Client: The target is a bacterial PIN domain-containing protein: MKAVAIVDTSIFCNVLDIPHMNSERTQVMQKLKDLLEESTNLLLPMAAVYETGNHIAQLSDGGNRRQFAEVFIEQVKKAIKGEAPWQVMQLPDMEEVGEWLSNFPDSAMRGAGMGDLSIIKEWEKTIRITPNHRIFIWSLDGDLQGYDHIP

The starting minibinder is: SVRLSDDEGFVLFVQAIRDVREAAARRAGGVSEEALNGPLSPEDQRDVILEFFSLVAQAKRRRREEEERRQ

Co-folded model of the target and the binder:
């Protein structure tokens, strides 16, 4: 059975060793190794990209901002060239963004941000496209647990 | 300090997508459904990310300038 993991910001920040967002790095790196050995396809959604970028831009130390921006950009460039363990998901078209925005009031009532909403919507879309694969969200956040489609 | 929330990051990233798609449409000679709604090339996806960082930097400068004017 083919498997797909949608990687959220919490995982990606640990992988990149982002200051103050790296406390679970040992377990994250071990699970990454396990998933790759199982030939799991790793997808990097829009929210993982912009939230990680936003966190790097908010680091208080200018040297850290430069260092981790360079690490981040290199990882994204490698992913785009097929040289990373994850693939960057196609960015949404403006109709998809409109749909996410129309659903945001309900998501905000539950306490979820736009990032969480967008990841859940990408998970739903991925299930529709590849219903015979296992599709799960890989996250350390409690709000993103339980999103695991087993065909 | 001037801190942007993740939801503000979402808005700026959507703006970055729009900016790159509009530039692609101009290169195609005007409004093209493929340029506005089709898959982004790897180079355009990279350009979205670079544009995002630029928009974040601009937003932080505007907030810093607003805070300085209030003092």
């Amino acid at each position: 059975m083919k498997a797909v993991a949608i990687v959220d910001t919490s995982i990606f920040c640990n992988v990149l060793d982002i200051p103050h967002m790296n406390s679970e790095r040992t377990q994250v790196m071990q699970k990454l190794k396990d998933l790759l050995e199982e030939s799991t396809n790793l997808l990097l959604p829009m929210a993982a990209v912009y939230e990680t970028g936003n966190h790097i831009a908010q680091l208080s130390d200018g040297g850290n901002r430069r260092q981790f921006a360079e690490v981040f950009i290199e990882q994204v460039k490698k992913a785009i060239k097929g040289e990373a363990p994850w693939q960057v998901m196609q960015l949404p078209d403006m109709e998809e963004v409109g749909e996410w925005l129309s659903n945001f009031p309900d998501s905000a009532m539950r306490g979820a941000g736009m990032g969480d909403l967008s990841i859940i919507k990408e998970w739903e879309k991925t299930i529709r496209i590849t219903p015979n694969h296992r599709i799960f969200i890989w996250s350390l956040d409690g709000d993103l647990q339980g999103y695991d489609h087993i065909p | 300090s001037v801190r942007l929330s993740d939801d503000e990051g979402f808005v700026l990233f959507v703006q970055a997508i729009r900016d790159v798609r509009e530039a692609a449409a101009r290169r195609a000679g005007g409004v093209s459904e493929e340029a506005l709604n089709g898959p982004l090339s790897p180079e355009d996806q990279r350009d979205v990310i670079l544009e995002f960082f630029s928009l974040v930097a601009q937003a932080k400068r505007r907030r810093r300038e607003e805070e300085e004017r209030r003092q």

Consultant: None of these binders has been made or tested, so every structure and binding effect here is a prediction.

Client: What happens with F13Y, Q45R and F52D in the binder?

Consultant: This mutant scores far below the starting design, with no reliable placement on the target. Originally, F13 rests against target M46, V49, Y50 and L91, F52 meets target Y50, G53 and N54, and Q45 only skims the surface. Adding a hydroxyl and a charge to largely nonpolar contacts may be costly, but the three effects can't be separated.

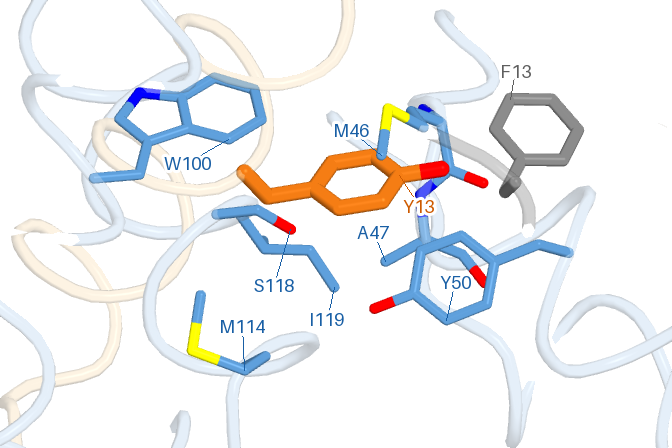
F13Y overlaid on the earlier pose near target M46, Y50 and W100, with the old side chain gray, the new one orange and target residues blue. The close-ups each come from a single predicted structure, whose polar contacts are dashed; the text goes by what most predictions agree on, which may be fewer bonds.

Client: What about L4R, D7G and F13M?

Consultant: They are expected to hurt badly, and the binding position becomes uncertain. In the starting design, L4's backbone hydrogen-bonds to target N54 and Q58, and D7 to the backbone of target M114. Glycine removes the D7 side chain and may loosen the first helix, though any of the three could contribute.

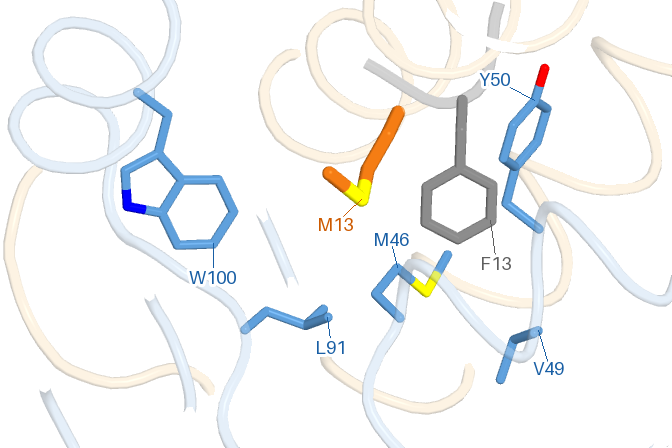
F13M beside target M46, V49, Y50 and L91.

Client: And S5T with F53M?

Consultant: The pair scores above the starting design and becomes the current lead. T5 keeps the backbone hydrogen bond to target N54. M53 still touches target G53 but gives up the ring's contacts with target F72 and I73, while binder L50 picks up I73 and binder D6 loses its bond to N54. Flexible methionine may let the helix settle differently, but neither replacement is isolated.

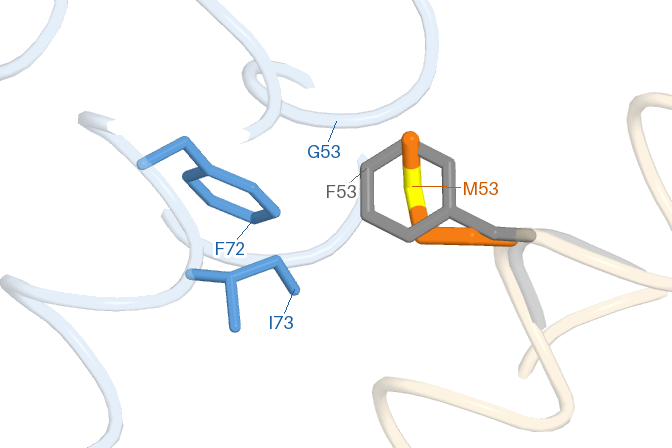
F53M with target G53, F72 and I73.

Client: How do D6L, F10G and F52W fare?

Consultant: Together they are predicted to be very damaging, leaving no dependable model of the complex. In the current lead, D6 hydrogen-bonds to target H55, and F10 nestles among target M46, Y50, W100, L101 and M114. Glycine would leave that hydrophobic pocket empty, which is one plausible cause.

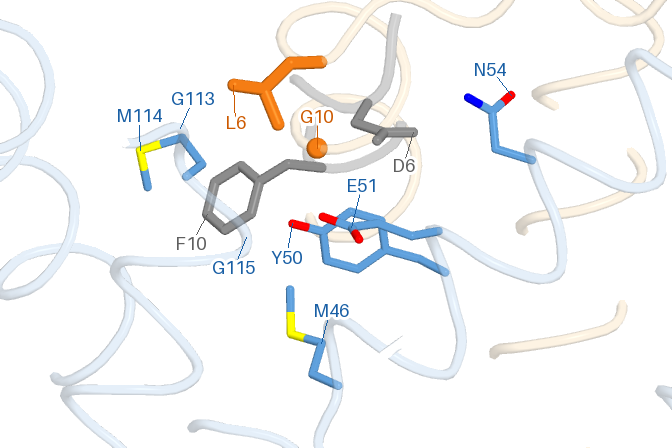
D6L and F10G overlaid on the earlier pose near target M46, Y50, E51 and M114.

Client: What does F52W do alone?

Consultant: It scores far below the current lead. F52 lies against target Y50 and G53, whereas the tryptophan mutant can't be placed with confidence. The larger ring may be awkward to fit against the target helix in this design.

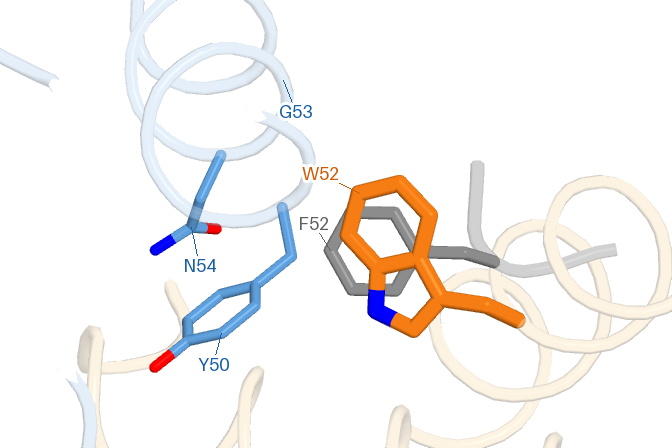
F52W near target Y50, G53 and N54.

Client: And I17L?

Consultant: That is expected to help greatly, and it becomes the current lead. Leucine touches the same target residues as isoleucine: L91, P92 and M94. Nearby, binder R21 gains a hydrogen bond to the L91 backbone and a contact with M94, while F13 loses target V49. Leucine branches farther from the backbone and suits helices better, which may seat this helix more comfortably against the target loop.

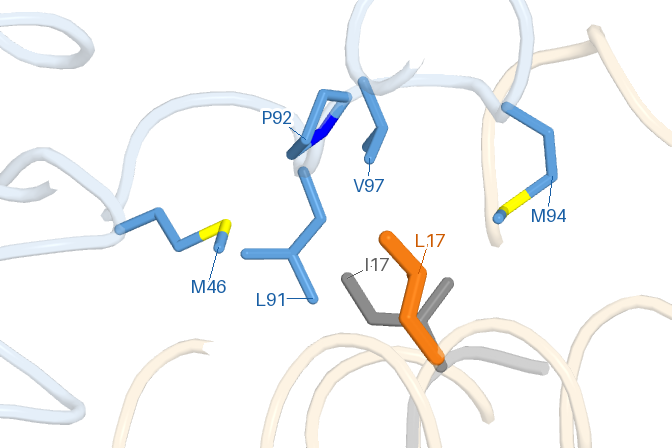
I17L among target L91, P92 and M94.

Client: What comes of R3N?

Consultant: This replacement is predicted to be damaging. R3 touches target Q58 and hydrogen-bonds to its backbone, while N3 keeps only the touch. The shorter side chain probably can't reach far enough to make that bond.

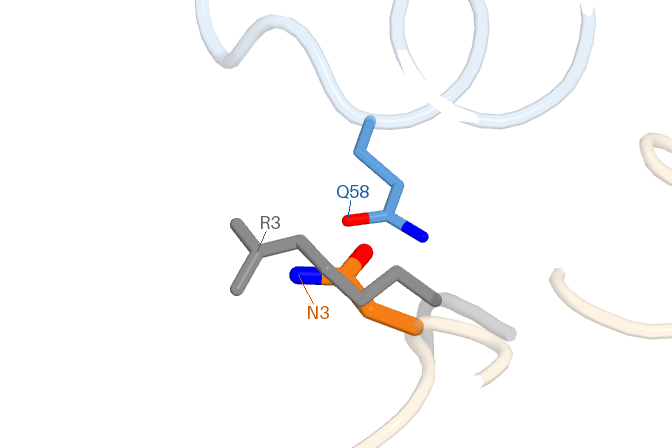
R3N next to target Q58.

Client: How does F52W behave now that L17 is present?

Consultant: It lands far below the current lead. Here F52 touches only target Y50, and tryptophan adds target G53 and F72. Binder M53 shifts from G53 to target I73, and D6 regains its bond to target N54. These contacts don't explain the drop, but they show that touching more residues needn't improve predicted binding.

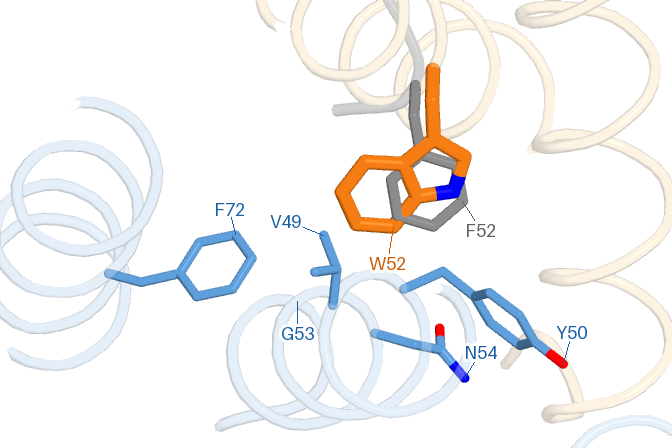
F52W with target Y50, G53 and F72.

Client: What about G9A, R46L and D47N?

Consultant: The combination is predicted to be advantageous, and all three carry forward into the current lead. G9 only grazes target Y50, whereas A9 rests against target N54, and D6 recovers its hydrogen bond to N54. L46 keeps arginine's contact with target K77 without placing a positive charge beside it. Neither D47 nor N47 makes a lasting contact. A steadier helix from alanine and less charge repulsion are both plausible contributors.

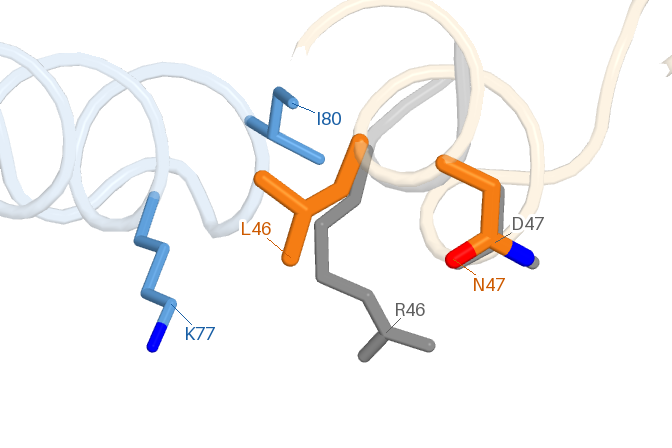
R46L and D47N near target K77 and I80.

Client: And D7E, A9M and L46F?

Consultant: This mutant scores far below the current lead and has no trustworthy bound position. All three replacements enlarge side chains that already meet the target: D7 at M114, A9 at N54 and L46 at K77. Crowding is possible, although I can't say where.

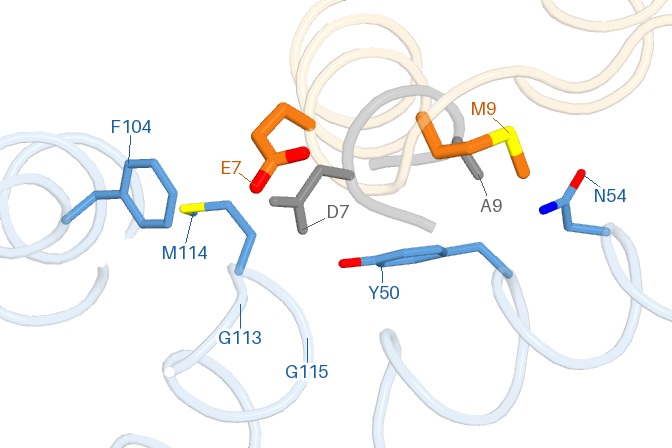
D7E and A9M near target Y50, N54 and M114.

Client: What do I49V, L50V and F52L do?

Consultant: They are expected to hurt substantially. The valine at binder position 49 still touches target V49 and F72, but V50 no longer reaches target I73, and L52 keeps target Y50 while losing G53. Binder F13 also trades target L91 for P92, and Q45 loses target Q90. Shrinking three side chains together probably leaves this hydrophobic face underfilled.

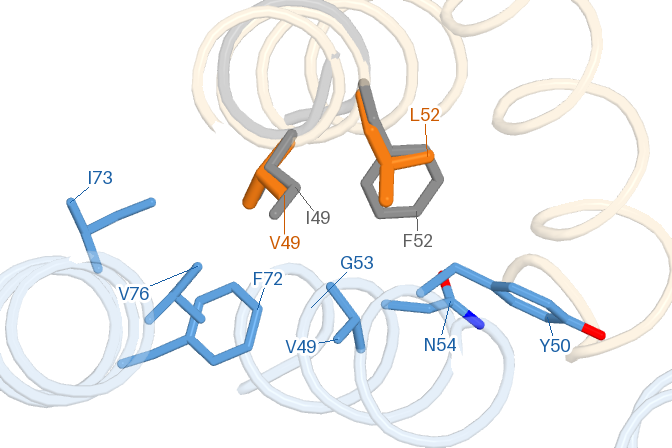
I49V and F52L facing target V49, Y50, G53 and F72.

Client: How about R3E, P39L and M53N?

Consultant: That set scores below the current lead. E3 stays against target Q58, and L39 makes firmer contact with target Q90 than proline does. However, N53 gives up methionine's contacts with target G53 and F72 and merely brushes I73, while binder L50 loses I73 and F52 loses G53. A short polar side chain seems a poor match for this nonpolar patch, though its effect isn't isolated.

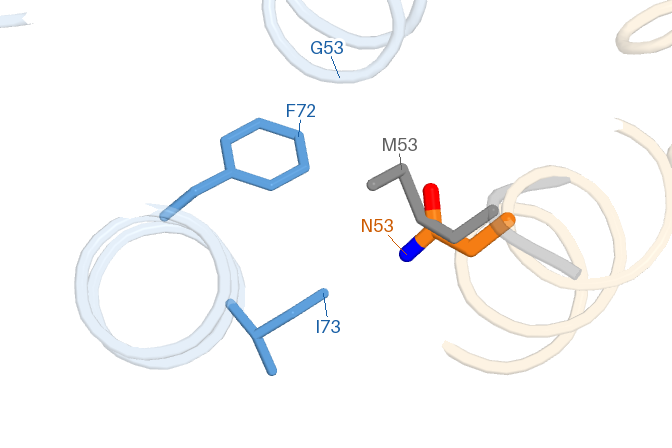
M53N near target G53, F72 and I73.

Client: And R3L, L4Y and R21E?

Consultant: The prediction is that they are severely damaging, with no clear docking position. In the current lead, R3 touches target Q58 and L4's backbone bonds to target N54. R21 hydrogen-bonds to the backbone of target L91 and P92 and lies against D93 and M94. Glutamate can't donate those bonds and would bring negative charge near D93, making it a reasonable suspect.

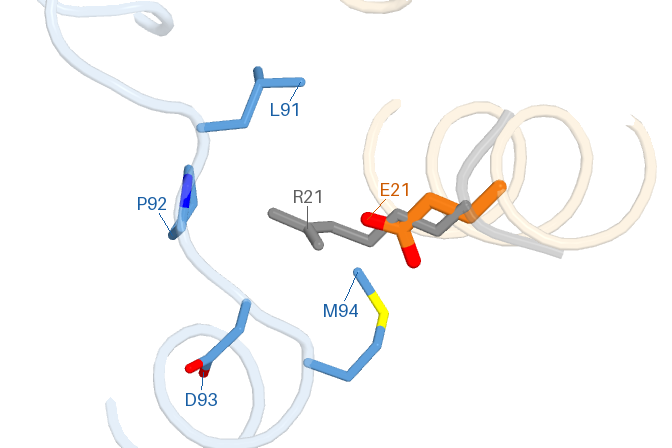
R21E beside target L91, P92, D93 and M94.

Client: What does F13M do by itself?

Consultant: It is predicted to be tolerated, scoring about level with the current lead, which stays as it is. Methionine keeps the contacts with target M46, Y50 and L91, and binder A9 gains Y50. A flexible hydrophobic chain apparently serves as well as a ring here, which suggests the other replacements mattered in the earlier mutant containing F13M.

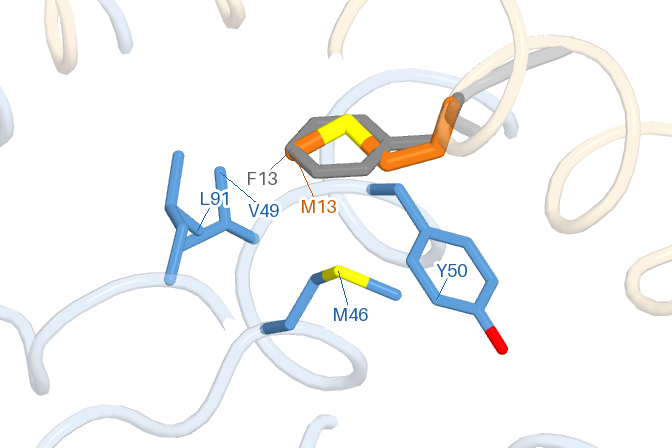
F13M among target M46, Y50 and L91.

Client: What about N37Y, L40Y and L46D?

Consultant: This mutant falls far below the current lead. N37 touches target D93 and bonds to the backbone of M94 and E95, but Y37 has no stable contact. Y40 stays against target L91 yet lacks L40's backbone bond to Q90. Binder R21 also loses both backbone bonds and its D93 contact. D46 still meets target K77, but any charge attraction seems unable to offset the disruption along the target loop.

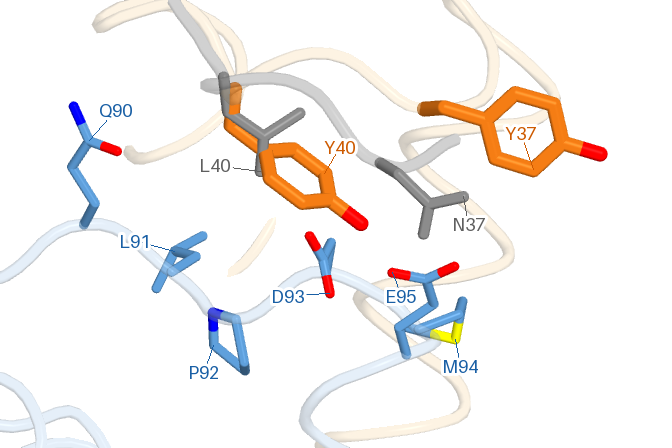
L40Y and N37Y along target residues Q90 to E95.

Client: And F10L, F13N and L17V?

Consultant: They are expected to hurt a great deal, and the model can't settle on a complex. The original side chains form a hydrophobic stripe running from target W100 and M114, past M46 and Y50, to L91 and M94. Shrinking all three and making the middle one polar probably strips away much of that packing.

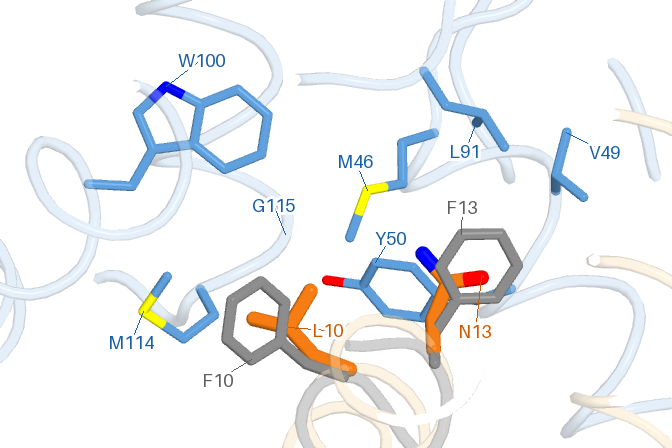
F10L and F13N overlaid on the earlier pose near target M46, Y50, L91 and W100.

Client: How does F52W fare with A9, L46 and N47 in place?

Consultant: It scores about the same as the current lead and isn't kept. Tryptophan touches target Y50 and G53 just as phenylalanine does, while binder I49 loses target F72 and M53 loses G53. Its cost apparently depends on the surrounding design, for reasons the contacts don't reveal.

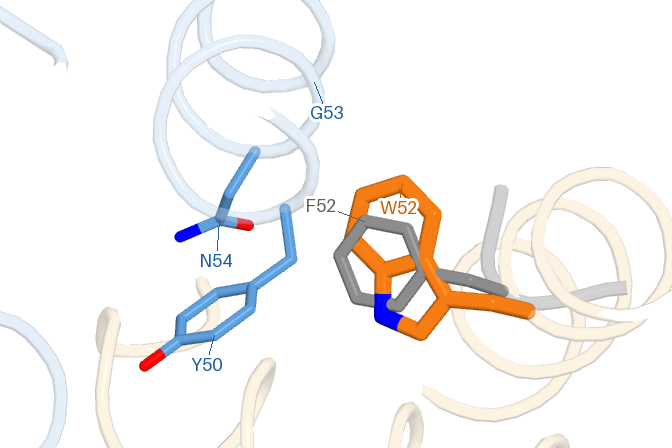
F52W against target Y50 and G53.

Client: What about R3N, F13M and G38A?

Consultant: Together they score above the current lead and are carried forward. N3 keeps the contact with target Q58, M13 keeps target M46, Y50 and L91, and position 38 has no consistent contact before or after. Binder L4 gains a backbone bond to Q58, and A9 gains Y50. R3 no longer bonds to Q58 in the design being changed, so asparagine may cost less than before. None of the three can be credited alone.

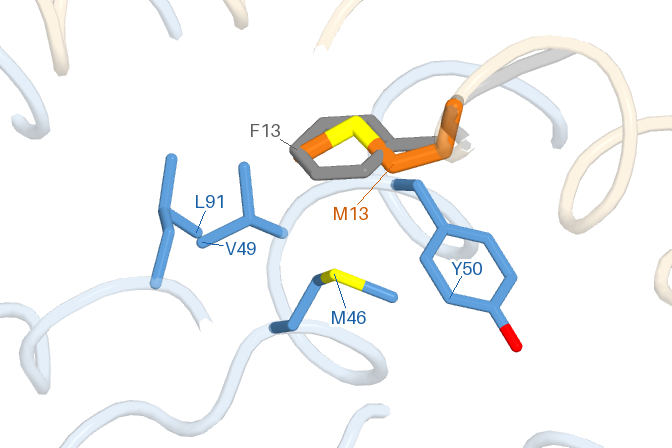
F13M with target M46, V49, Y50 and L91.

Client: Which design comes out best overall?

Consultant: That last mutant, which scores far above the start and has a confidently predicted interface. It carries R3N, S5T, G9A, F13M, I17L, G38A, R46L, D47N and F53M: SVNLTDDEAFVLMVQALRDVREAAARRAGGVSEEALNAPLSPEDQLNVILEFMSLVAQAKRRRREEEERRQ

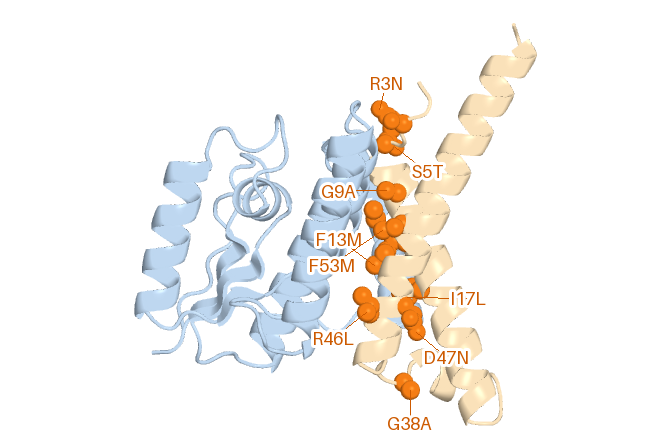
The final complex, with the target pale blue, the binder pale orange and side chains that differ from the start as orange spheres.

Client: So what does this target want from a binder?

Consultant: The predictions favor two hydrophobic faces. On the binder's first helix, F10 fills the pocket by target W100, phenylalanine or methionine at 13 covers target M46, Y50 and L91, and leucine at 17 meets target P92 and M94. That leucine is the clearest single gain. On the third helix, I49, L50, F52 and M53 cover target V49, Y50, G53, F72 and I73.

Around those faces, the favored designs make hydrogen bonds: D7, R21 and N37 to the target's backbone, D6 to target N54 and H55, and the backbones of L4 and L40 to target N54, Q58 and Q90. They also have a small alanine at 9 and an uncharged leucine at 46.

The predictions argue against shrinking the hydrophobic faces or making them polar, reversing the charge at 21, and putting bulky rings at 37 and 40, although that evidence comes from combined replacements. Tryptophan at 52 is best avoided too, since it is predicted to be neutral at best and often very damaging.